Engineer: The target is the BRCT domain of mouse DNA polymerase lambda, and the design is an 81-residue minibinder.

Target sequence: EARGWLSSLRAHIMPAGIGRARAELFEKQIIHHGGQVCSAQAPGVTHIVVDEDMDYERALRLLRLPQLPPGAQLVKSTWLSLCLQEGRLTDTEGFSL

Starting binder: SNMSKKELAKESLKAIKEIRKEPSDEKFRKLMSLLEQLLSPATYEKIVIKFAAMDPKNPEEVKRFLKTASKVVNRAARRLQ

Predicted structure:
Amino acid sequence: EARGWLSSLRAHIMPAGIGRARAELFEKQIIHHGGQVCSAQAPGVTHIVVDEDMDYERALRLLRLPQLPPGAQLVKSTWLSLCLQEGRLTDTEGFSL
Amino acid sequence: SNMSKKELAKESLKAIKEIRKEPSDEKFRKLMSLLEQLLSPATYEKIVIKFAAMDPKNPEEVKRFLKTASKVVNRAARRLQ
């Protein structure tokens, strides 16, 4: 990992439920550790990070998407919190919607 | 314009008190901005991780975070003596 342990991450953070302050902090942390922040519709988006209490159908409605972009996952914000806590990109199992 | 470390510590404690009264995104933003200026990068990174893990919808988690933030500010302030 030459640049950072989030270098494979192209993420969109949905602030609904997370709060704008925490969402901005997640974005700064992603960039700090070598990842990218983008819109949910950006080419190559890998993860769309949503509130712990979010559900799949509501997330798609809020994003105005009929389906997830190819290769993207909806993941709970607690997954990203765990990654930061451990200092590595952890498995999304148990955090995917 | 530029705030001293002593002023930053005082403003950080004031910001913590304001969040205890009524949490809001704007107040959290202000606190984190003050902490970034006050604290070493290593210490700030630790507080960032705790803030990222805090669910603001849960009052007990907010309380725990603010207690941690207060301890960190007070420790930084003592080093200025």
């Amino acid at each position: 990992e030459a640049r950072g342990w989030l270098s494979s991450l192209r993420a969109h953070i949905m602030p609904a439920g997370i709060g704008r302050a925490r969402a901005e902090l997640f974005e700064k942390q992603i960039i700090h550790h070598g990842g990218q922040v983008c819109s949910a519709q950006a080419p190559g988006v890998t993860h769309i990070v949503v509130d712990e209490d979010m559900d799949y159908e509501r997330a798609l409605r809020l994003l105005r998407l009929p389906q997830l972009p190819p290769g993207a996952q909806l993941v709970k914000s607690t997954w990203l919190s765990l990654c930061l806590q451990e200092g590595r990109l952890t498995d999304t199992e148990g955090f995917s919607l | 314009s530029n705030m001293s470390k002593k002023e930053l510590a005082k403003e950080s404690l004031k910001a913590i008190k304001e969040i205890r009264k009524e949490p809001s995104d704007e107040k959290f933003r202000k606190l984190m901005s003050l902490l970034e200026q006050l604290l070493s990068p290593a210490t700030y990174e630790k507080i960032v991780i705790k803030f990222a893990a805090m669910d603001p919808k849960n009052p007990e988690e907010v309380k725990r975070f603010l207690k941690t933030a207060s301890k960190v500010v007070n420790r930084a302030a003592r080093r200025l003596q």

Where do they meet?

Analyst: Mainly along the target helix carrying R20, A21, R22, L25, F26 and Q29, with S81, Q85 and the acidic loop residues D51 and D53 nearby. All structures and binding effects here are computed, not observed.

Engineer: Binder V48, in helix 3, rests against target L25 and Q29. What does V48H do to affinity?

Analyst: Lowers it sharply, in the prediction. No reliable bound arrangement emerges, so I can only infer that a larger, polar ring fits poorly there. The starting binder remains the working design.

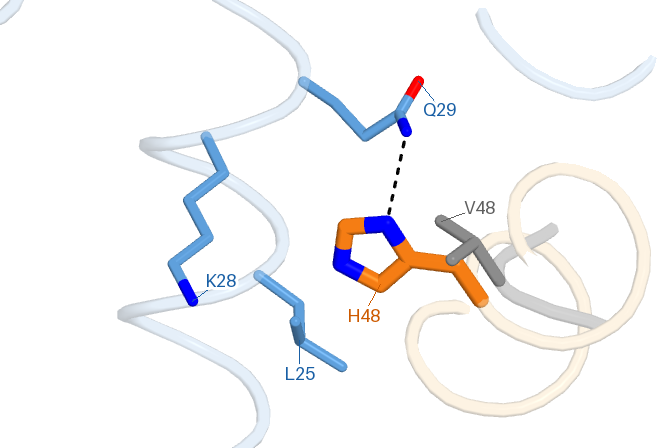
V48H, with the old side chain gray, the new one orange, and target L25, K28 and Q29 blue. Throughout, dashed lines are the polar contacts of just the one model drawn; the description keeps to bonds found in a majority of the models.

Engineer: Binder D25, in helix 2, touches target G19 and R20 and hydrogen-bonds to the R20 backbone. Tighter or looser after D25Y+V48L, which also replaces that valine?

Analyst: Much looser, as modelled, and the candidate cannot be placed with confidence. Both swaps add bulk and may crowd the interface, but neither can be singled out.

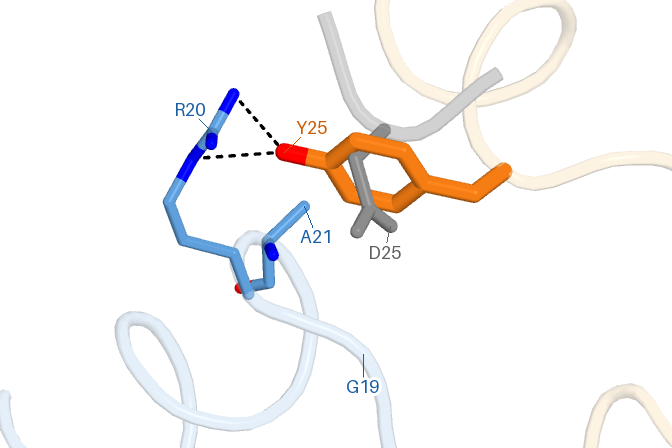
D25Y beside target G19, R20 and A21.

Engineer: Binder F51, in helix 3, lies against target A21, R22 and L25. F51V: good idea or bad idea for binding?

Analyst: Bad idea; predicted binding drops steeply, leaving no dependable pose. Valine is probably too short to cover that patch.

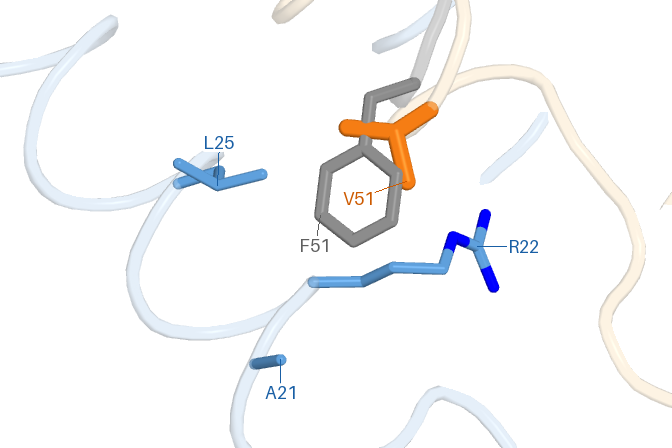
F51V beside target A21, R22 and L25.

Engineer: Binder P56, in a loop, leans on target R22. How does P56D affect the favorability of binding?

Analyst: Computed favorability goes far down. The aspartate only grazes target I18, although binder M32 gains target L25 and binder E45 hydrogen-bonds to target H33. This particular interface may depend on the lost proline packing.

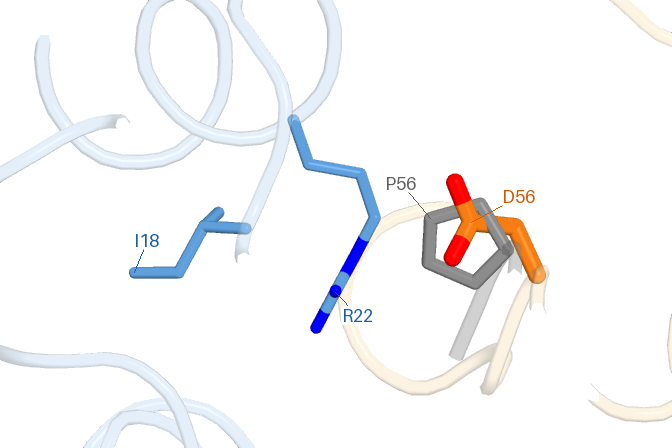
P56D with target I18 and R22.

Engineer: Binder D25 sits against target G19 and R20, while E45 in helix 3 skims target Q29 and H33. What does D25S+E45Q do to affinity?

Analyst: Raises predicted affinity, and this becomes the working design. Serine keeps the hydrogen bond to the target R20 backbone, and glutamine makes one to target Q29. A small polar residue plausibly suits the close approach to the backbone, though either swap could supply the gain.

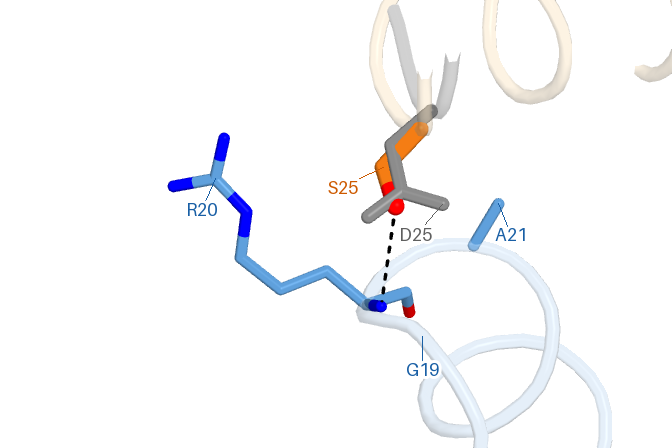
D25S near target G19, R20 and A21.

Engineer: Tighter or looser after F51L+S70E? Binder F51 covers target A21, R22 and L25; S70, in helix 4, has no lasting contact.

Analyst: Far looser, by prediction. Leucine touches target R22 and L25 and bonds to R22 through its backbone, but loses A21. Binder E70 stays off the interface. Reduced coverage might matter, but this candidate cannot separate the swaps.

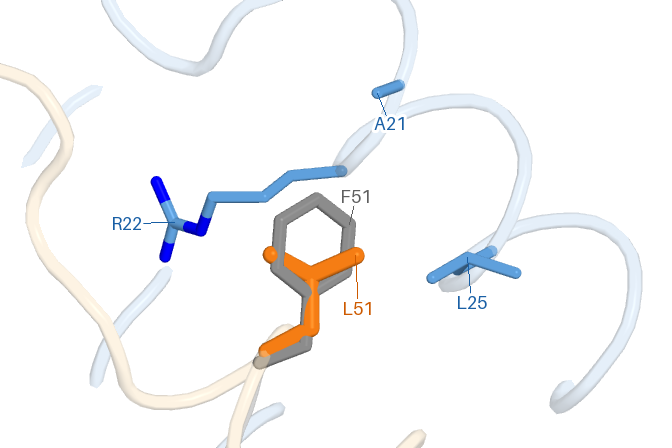
F51L with target A21, R22 and L25.

Engineer: Binder A52, in helix 3, touches target F26, and its backbone hydrogen-bonds to target R22 and S81. Is A52L a good idea or a bad one?

Analyst: Good idea: modelled affinity rises, and the swap joins the working design. Leucine gives up the S81 bond but nestles against target R22, L25 and F26, probably burying more nonpolar surface.

Elsewhere, binder S25 adds a bond to the target A21 backbone, and binder M32 meets target L25 as binder V48 leaves it. Binder D55 also ceases to sit near the like-charged target D51 and D53.

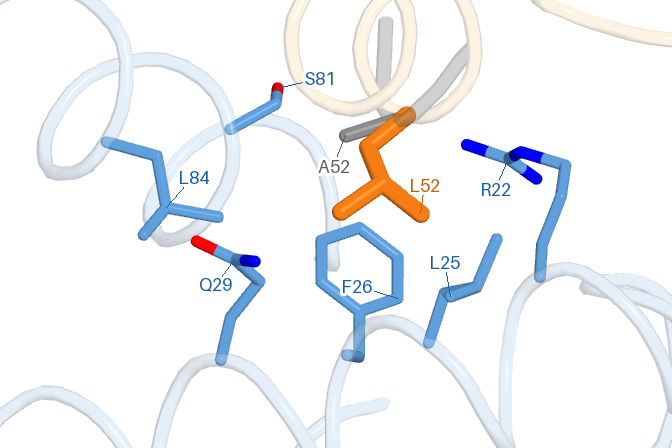
A52L among target R22, L25, F26 and S81.

Engineer: Binder Q45 hydrogen-bonds to target Q29, and T68 in helix 4 has no stable partner. How is binding favorability affected by Q45E+T68V?

Analyst: It is essentially unaffected in the prediction, so neither swap is kept. Glutamate also bonds to Q29, and valine stays clear of the target. Apparently acid and amide can both serve at binder position 45.

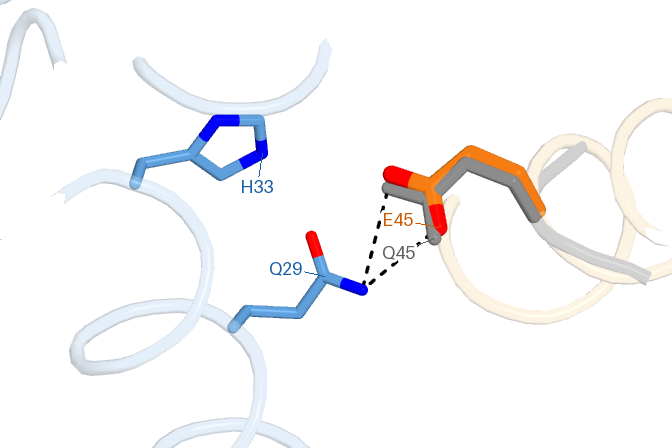
Q45E near target Q29 and H33.

Engineer: What does F51L alone do to affinity, replacing the ring over target A21, R22 and L25?

Analyst: Nothing meaningful; computed affinity holds steady, and F51 stays. Leucine packs only against R22, with a backbone hydrogen bond to it. The earlier drop may have involved S70E, or binder L52 may now compensate for the smaller side chain.

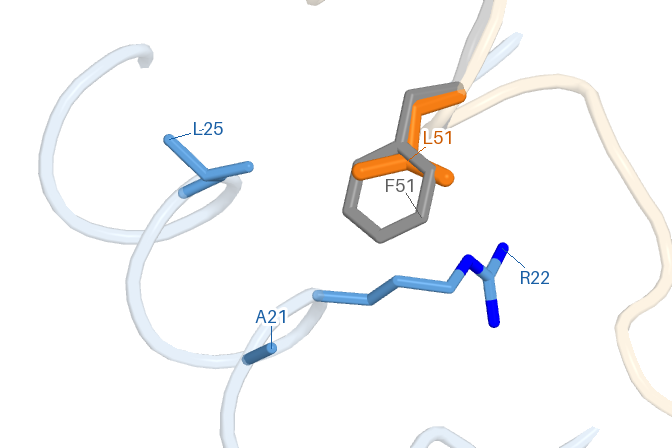
F51L beside target A21, R22 and L25.

Engineer: Binder E26, in helix 2, makes no persistent target contact. Tighter or looser after E26D?

Analyst: Neither, really, as modelled. Aspartate makes none either and preserves the charge, which likely explains it. The swap is not retained.

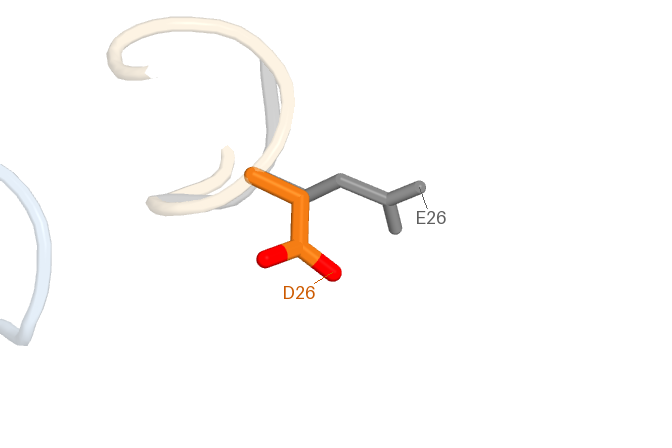
E26D, with no target residue near enough to draw.

Engineer: Binder M32, also in helix 2, rests on target L25. M32R: good or bad for binding?

Analyst: Bad; predicted binding drops. Arginine still reaches L25 but brings positive charge near target K28, suggesting repulsion. Binder S25 also loses its bond to target A21, and binder D55 again approaches the target's acidic loop.

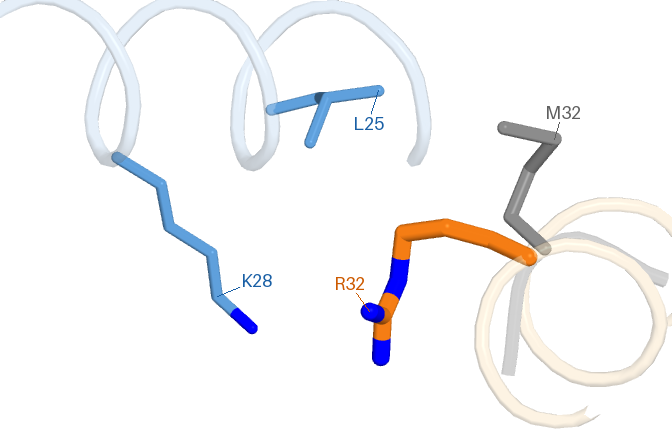
M32R with target L25 and K28.

Engineer: Binder S25 hydrogen-bonds to the backbone of target R20 and A21. How does binding favorability respond to S25L?

Analyst: It falls a long way in the prediction. Leucine merely brushes target I18, G19 and R22, and binder L52 loses its backbone bond to R22. The likely trouble is a bulkier side chain with no hydroxyl to offer the target backbone.

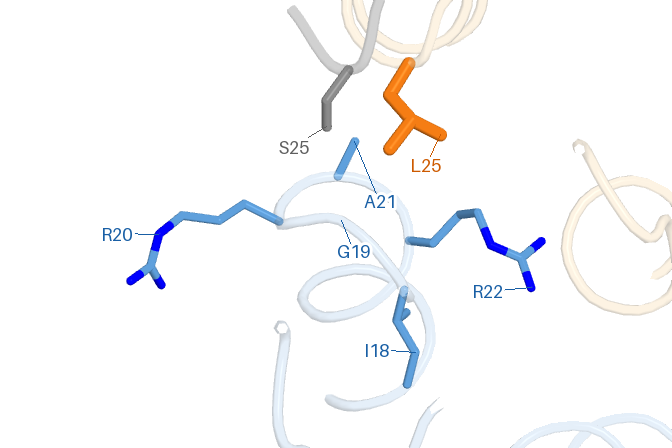
S25L among target I18, G19, R20, A21 and R22.

Engineer: Binder Q45 bonds to target Q29, and binder P56 touches target R22. What does Q45T+P56E do to affinity?

Analyst: Nothing meaningful is predicted, and the working design stands. Threonine has no regular contact, while glutamate just skims target I18, G19 and R22. Both old contacts seem dispensable here, unless the swaps offset each other.

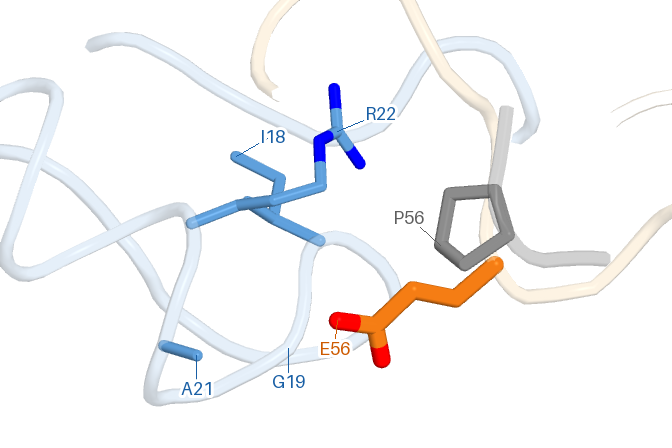
P56E near target I18, G19, A21 and R22.

Engineer: Binder F28, in helix 2, grazes target A21, and binder L52 sits against target R22, L25 and F26. Tighter or looser after F28Y+L52R?

Analyst: Much looser, by prediction, with no trustworthy pose. Putting a positive charge on a nonpolar patch beside target R22 could be costly, though the tyrosine may contribute too.

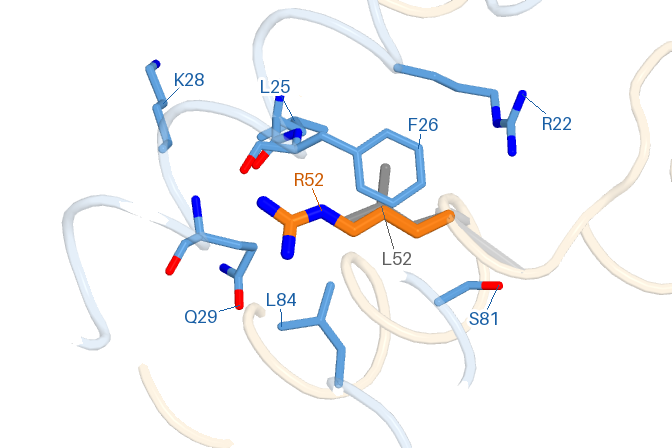
L52R laid onto the earlier design's pose, with target R22, L25, F26 and their neighbors.

Engineer: P56D comes up again, now in the current working design, where the proline still leans on target R22. Good idea or bad?

Analyst: Neither, really. Modelled binding holds steady, so proline stays. This time aspartate packs against R22 and forms a salt bridge with it. Binder F51 gains a backbone bond to R22, and binder A53 meets target Q85. The swaps adopted since the start seem to make a once damaging change tolerable.

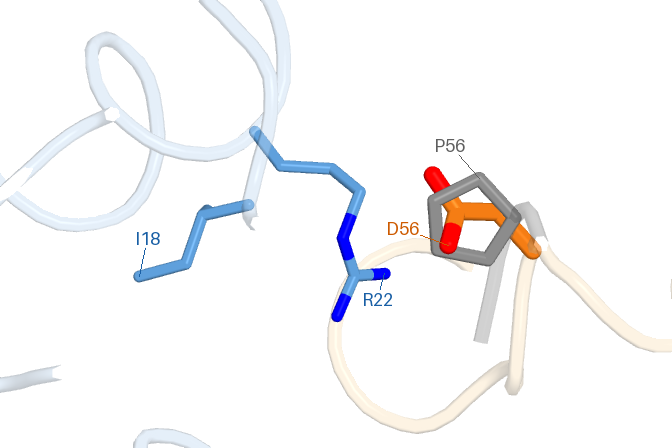
P56D beside target I18 and R22.

Engineer: Binder loop residue K57 forms salt bridges with target D51 and D53, and binder Q45 bonds to target Q29. How does Q45S+K57R affect binding favorability?

Analyst: Computed favorability goes down. Arginine keeps the salt bridges, while serine loses Q29. The threonine candidate lost that bond without a penalty, so the contacts leave this drop unexplained.

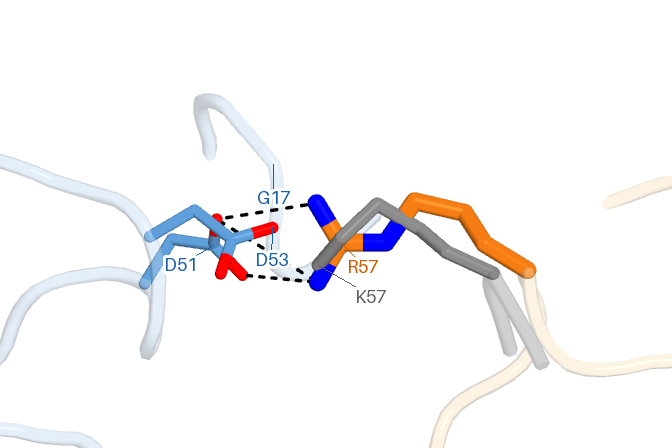
K57R with target G17, D51 and D53.

Engineer: What does L52Q do to affinity, given the leucine's packing against target R22, L25 and F26?

Analyst: Lowers predicted affinity greatly. Glutamine still touches L25 and F26, and even adds hydrogen bonds to target S81 and the L25 backbone. But binder S25 loses its bond to target A21, and binder Q45 its bond to target Q29. The new bonds probably cannot repay the cost of stripping water from an amide on this greasy patch.

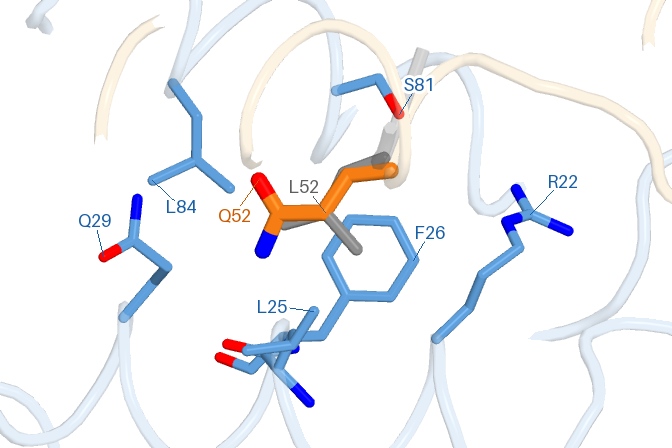
L52Q among target R22, L25, F26, Q29 and S81.

Engineer: Binder A53, at the end of helix 3, lightly contacts target S81 and Q85; binder Q45 bonds to target Q29. Tighter or looser after Q45E+A53P?

Analyst: Looser, as modelled. Glutamate retains the Q29 bond, and proline settles against S81. Since Q45E was tolerated in another pairing, I suspect proline, which lacks the backbone hydrogen a helix uses, but its effect is not isolated.

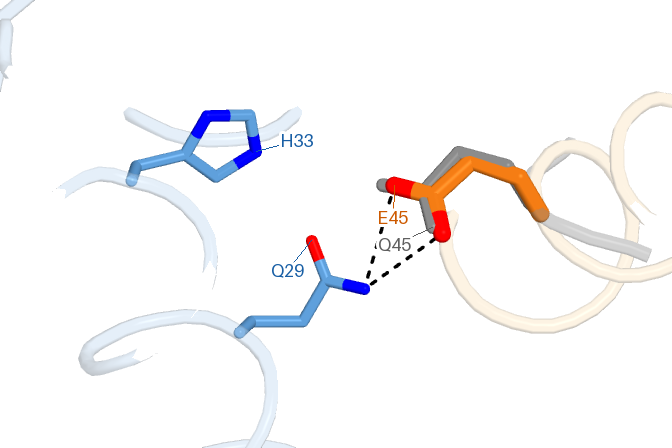
Q45E beside target Q29 and H33.

Engineer: F51W enlarges the binder ring lying over target A21, R22 and L25. Good idea or bad?

Analyst: Bad idea; predicted binding drops heavily. Tryptophan keeps those contacts and adds a backbone bond to R22, but binder S25 loses its bonds to target R20 and A21. The extra bulk may push that neighboring anchor away.

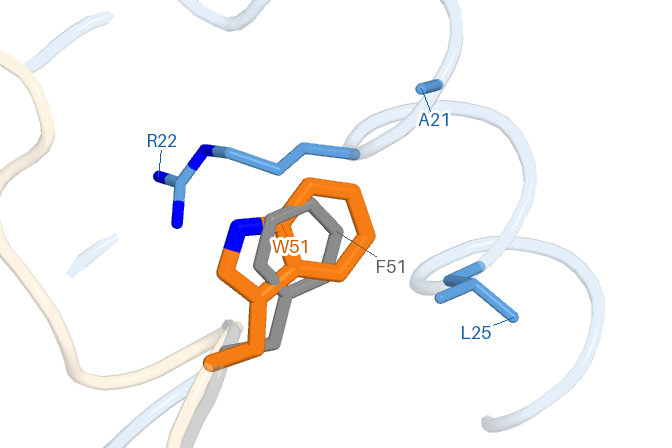
F51W with target A21, R22 and L25.

Engineer: Which design comes out best overall?

Analyst: The one carrying D25S+E45Q+A52L. It is predicted to bind far better than the start, with a confidently modelled interface.

Final sequence: SNMSKKELAKESLKAIKEIRKEPSSEKFRKLMSLLEQLLSPATYQKIVIKFLAMDPKNPEEVKRFLKTASKVVNRAARRLQ

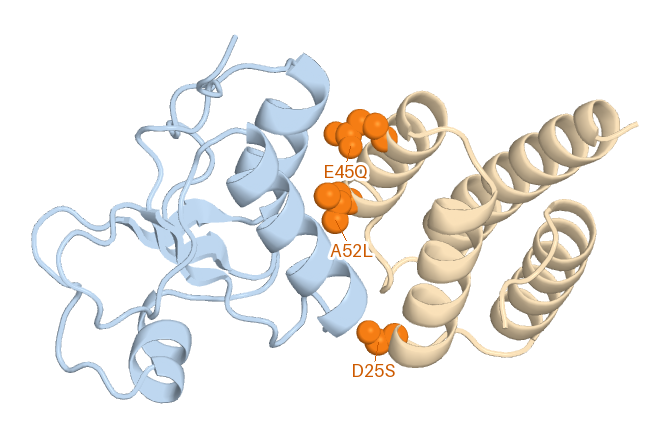
The whole final complex, with the target pale blue, the binder pale orange, and side chains changed from the start as orange spheres.

Engineer: So what does this target want from a binder?

Analyst: The predictions favor a fitted hydrophobic center over target A21, R22, L25 and F26. Leucine at binder position 52 is the clearest gain. Position 51 suits phenylalanine, with leucine tolerated in the final design, and binder M32 and V48 supply neighboring packing.

Around that center, they favor a small hydrogen-bonding residue at binder position 25. The best design also keeps backbone bonds from binder L52 and M54 to target R22, binder I49 against target Q85, and salt bridges from binder R29 to target E24 and binder K57 to target D51 and D53. Binder positions 45 and 56 appear more forgiving once the rest is in place.

On the binder, the predictions argue against bulk at 25, histidine at 48, valine or tryptophan at 51, polar side chains at 52, positive charge at 32 near target K28, and possibly proline at 53.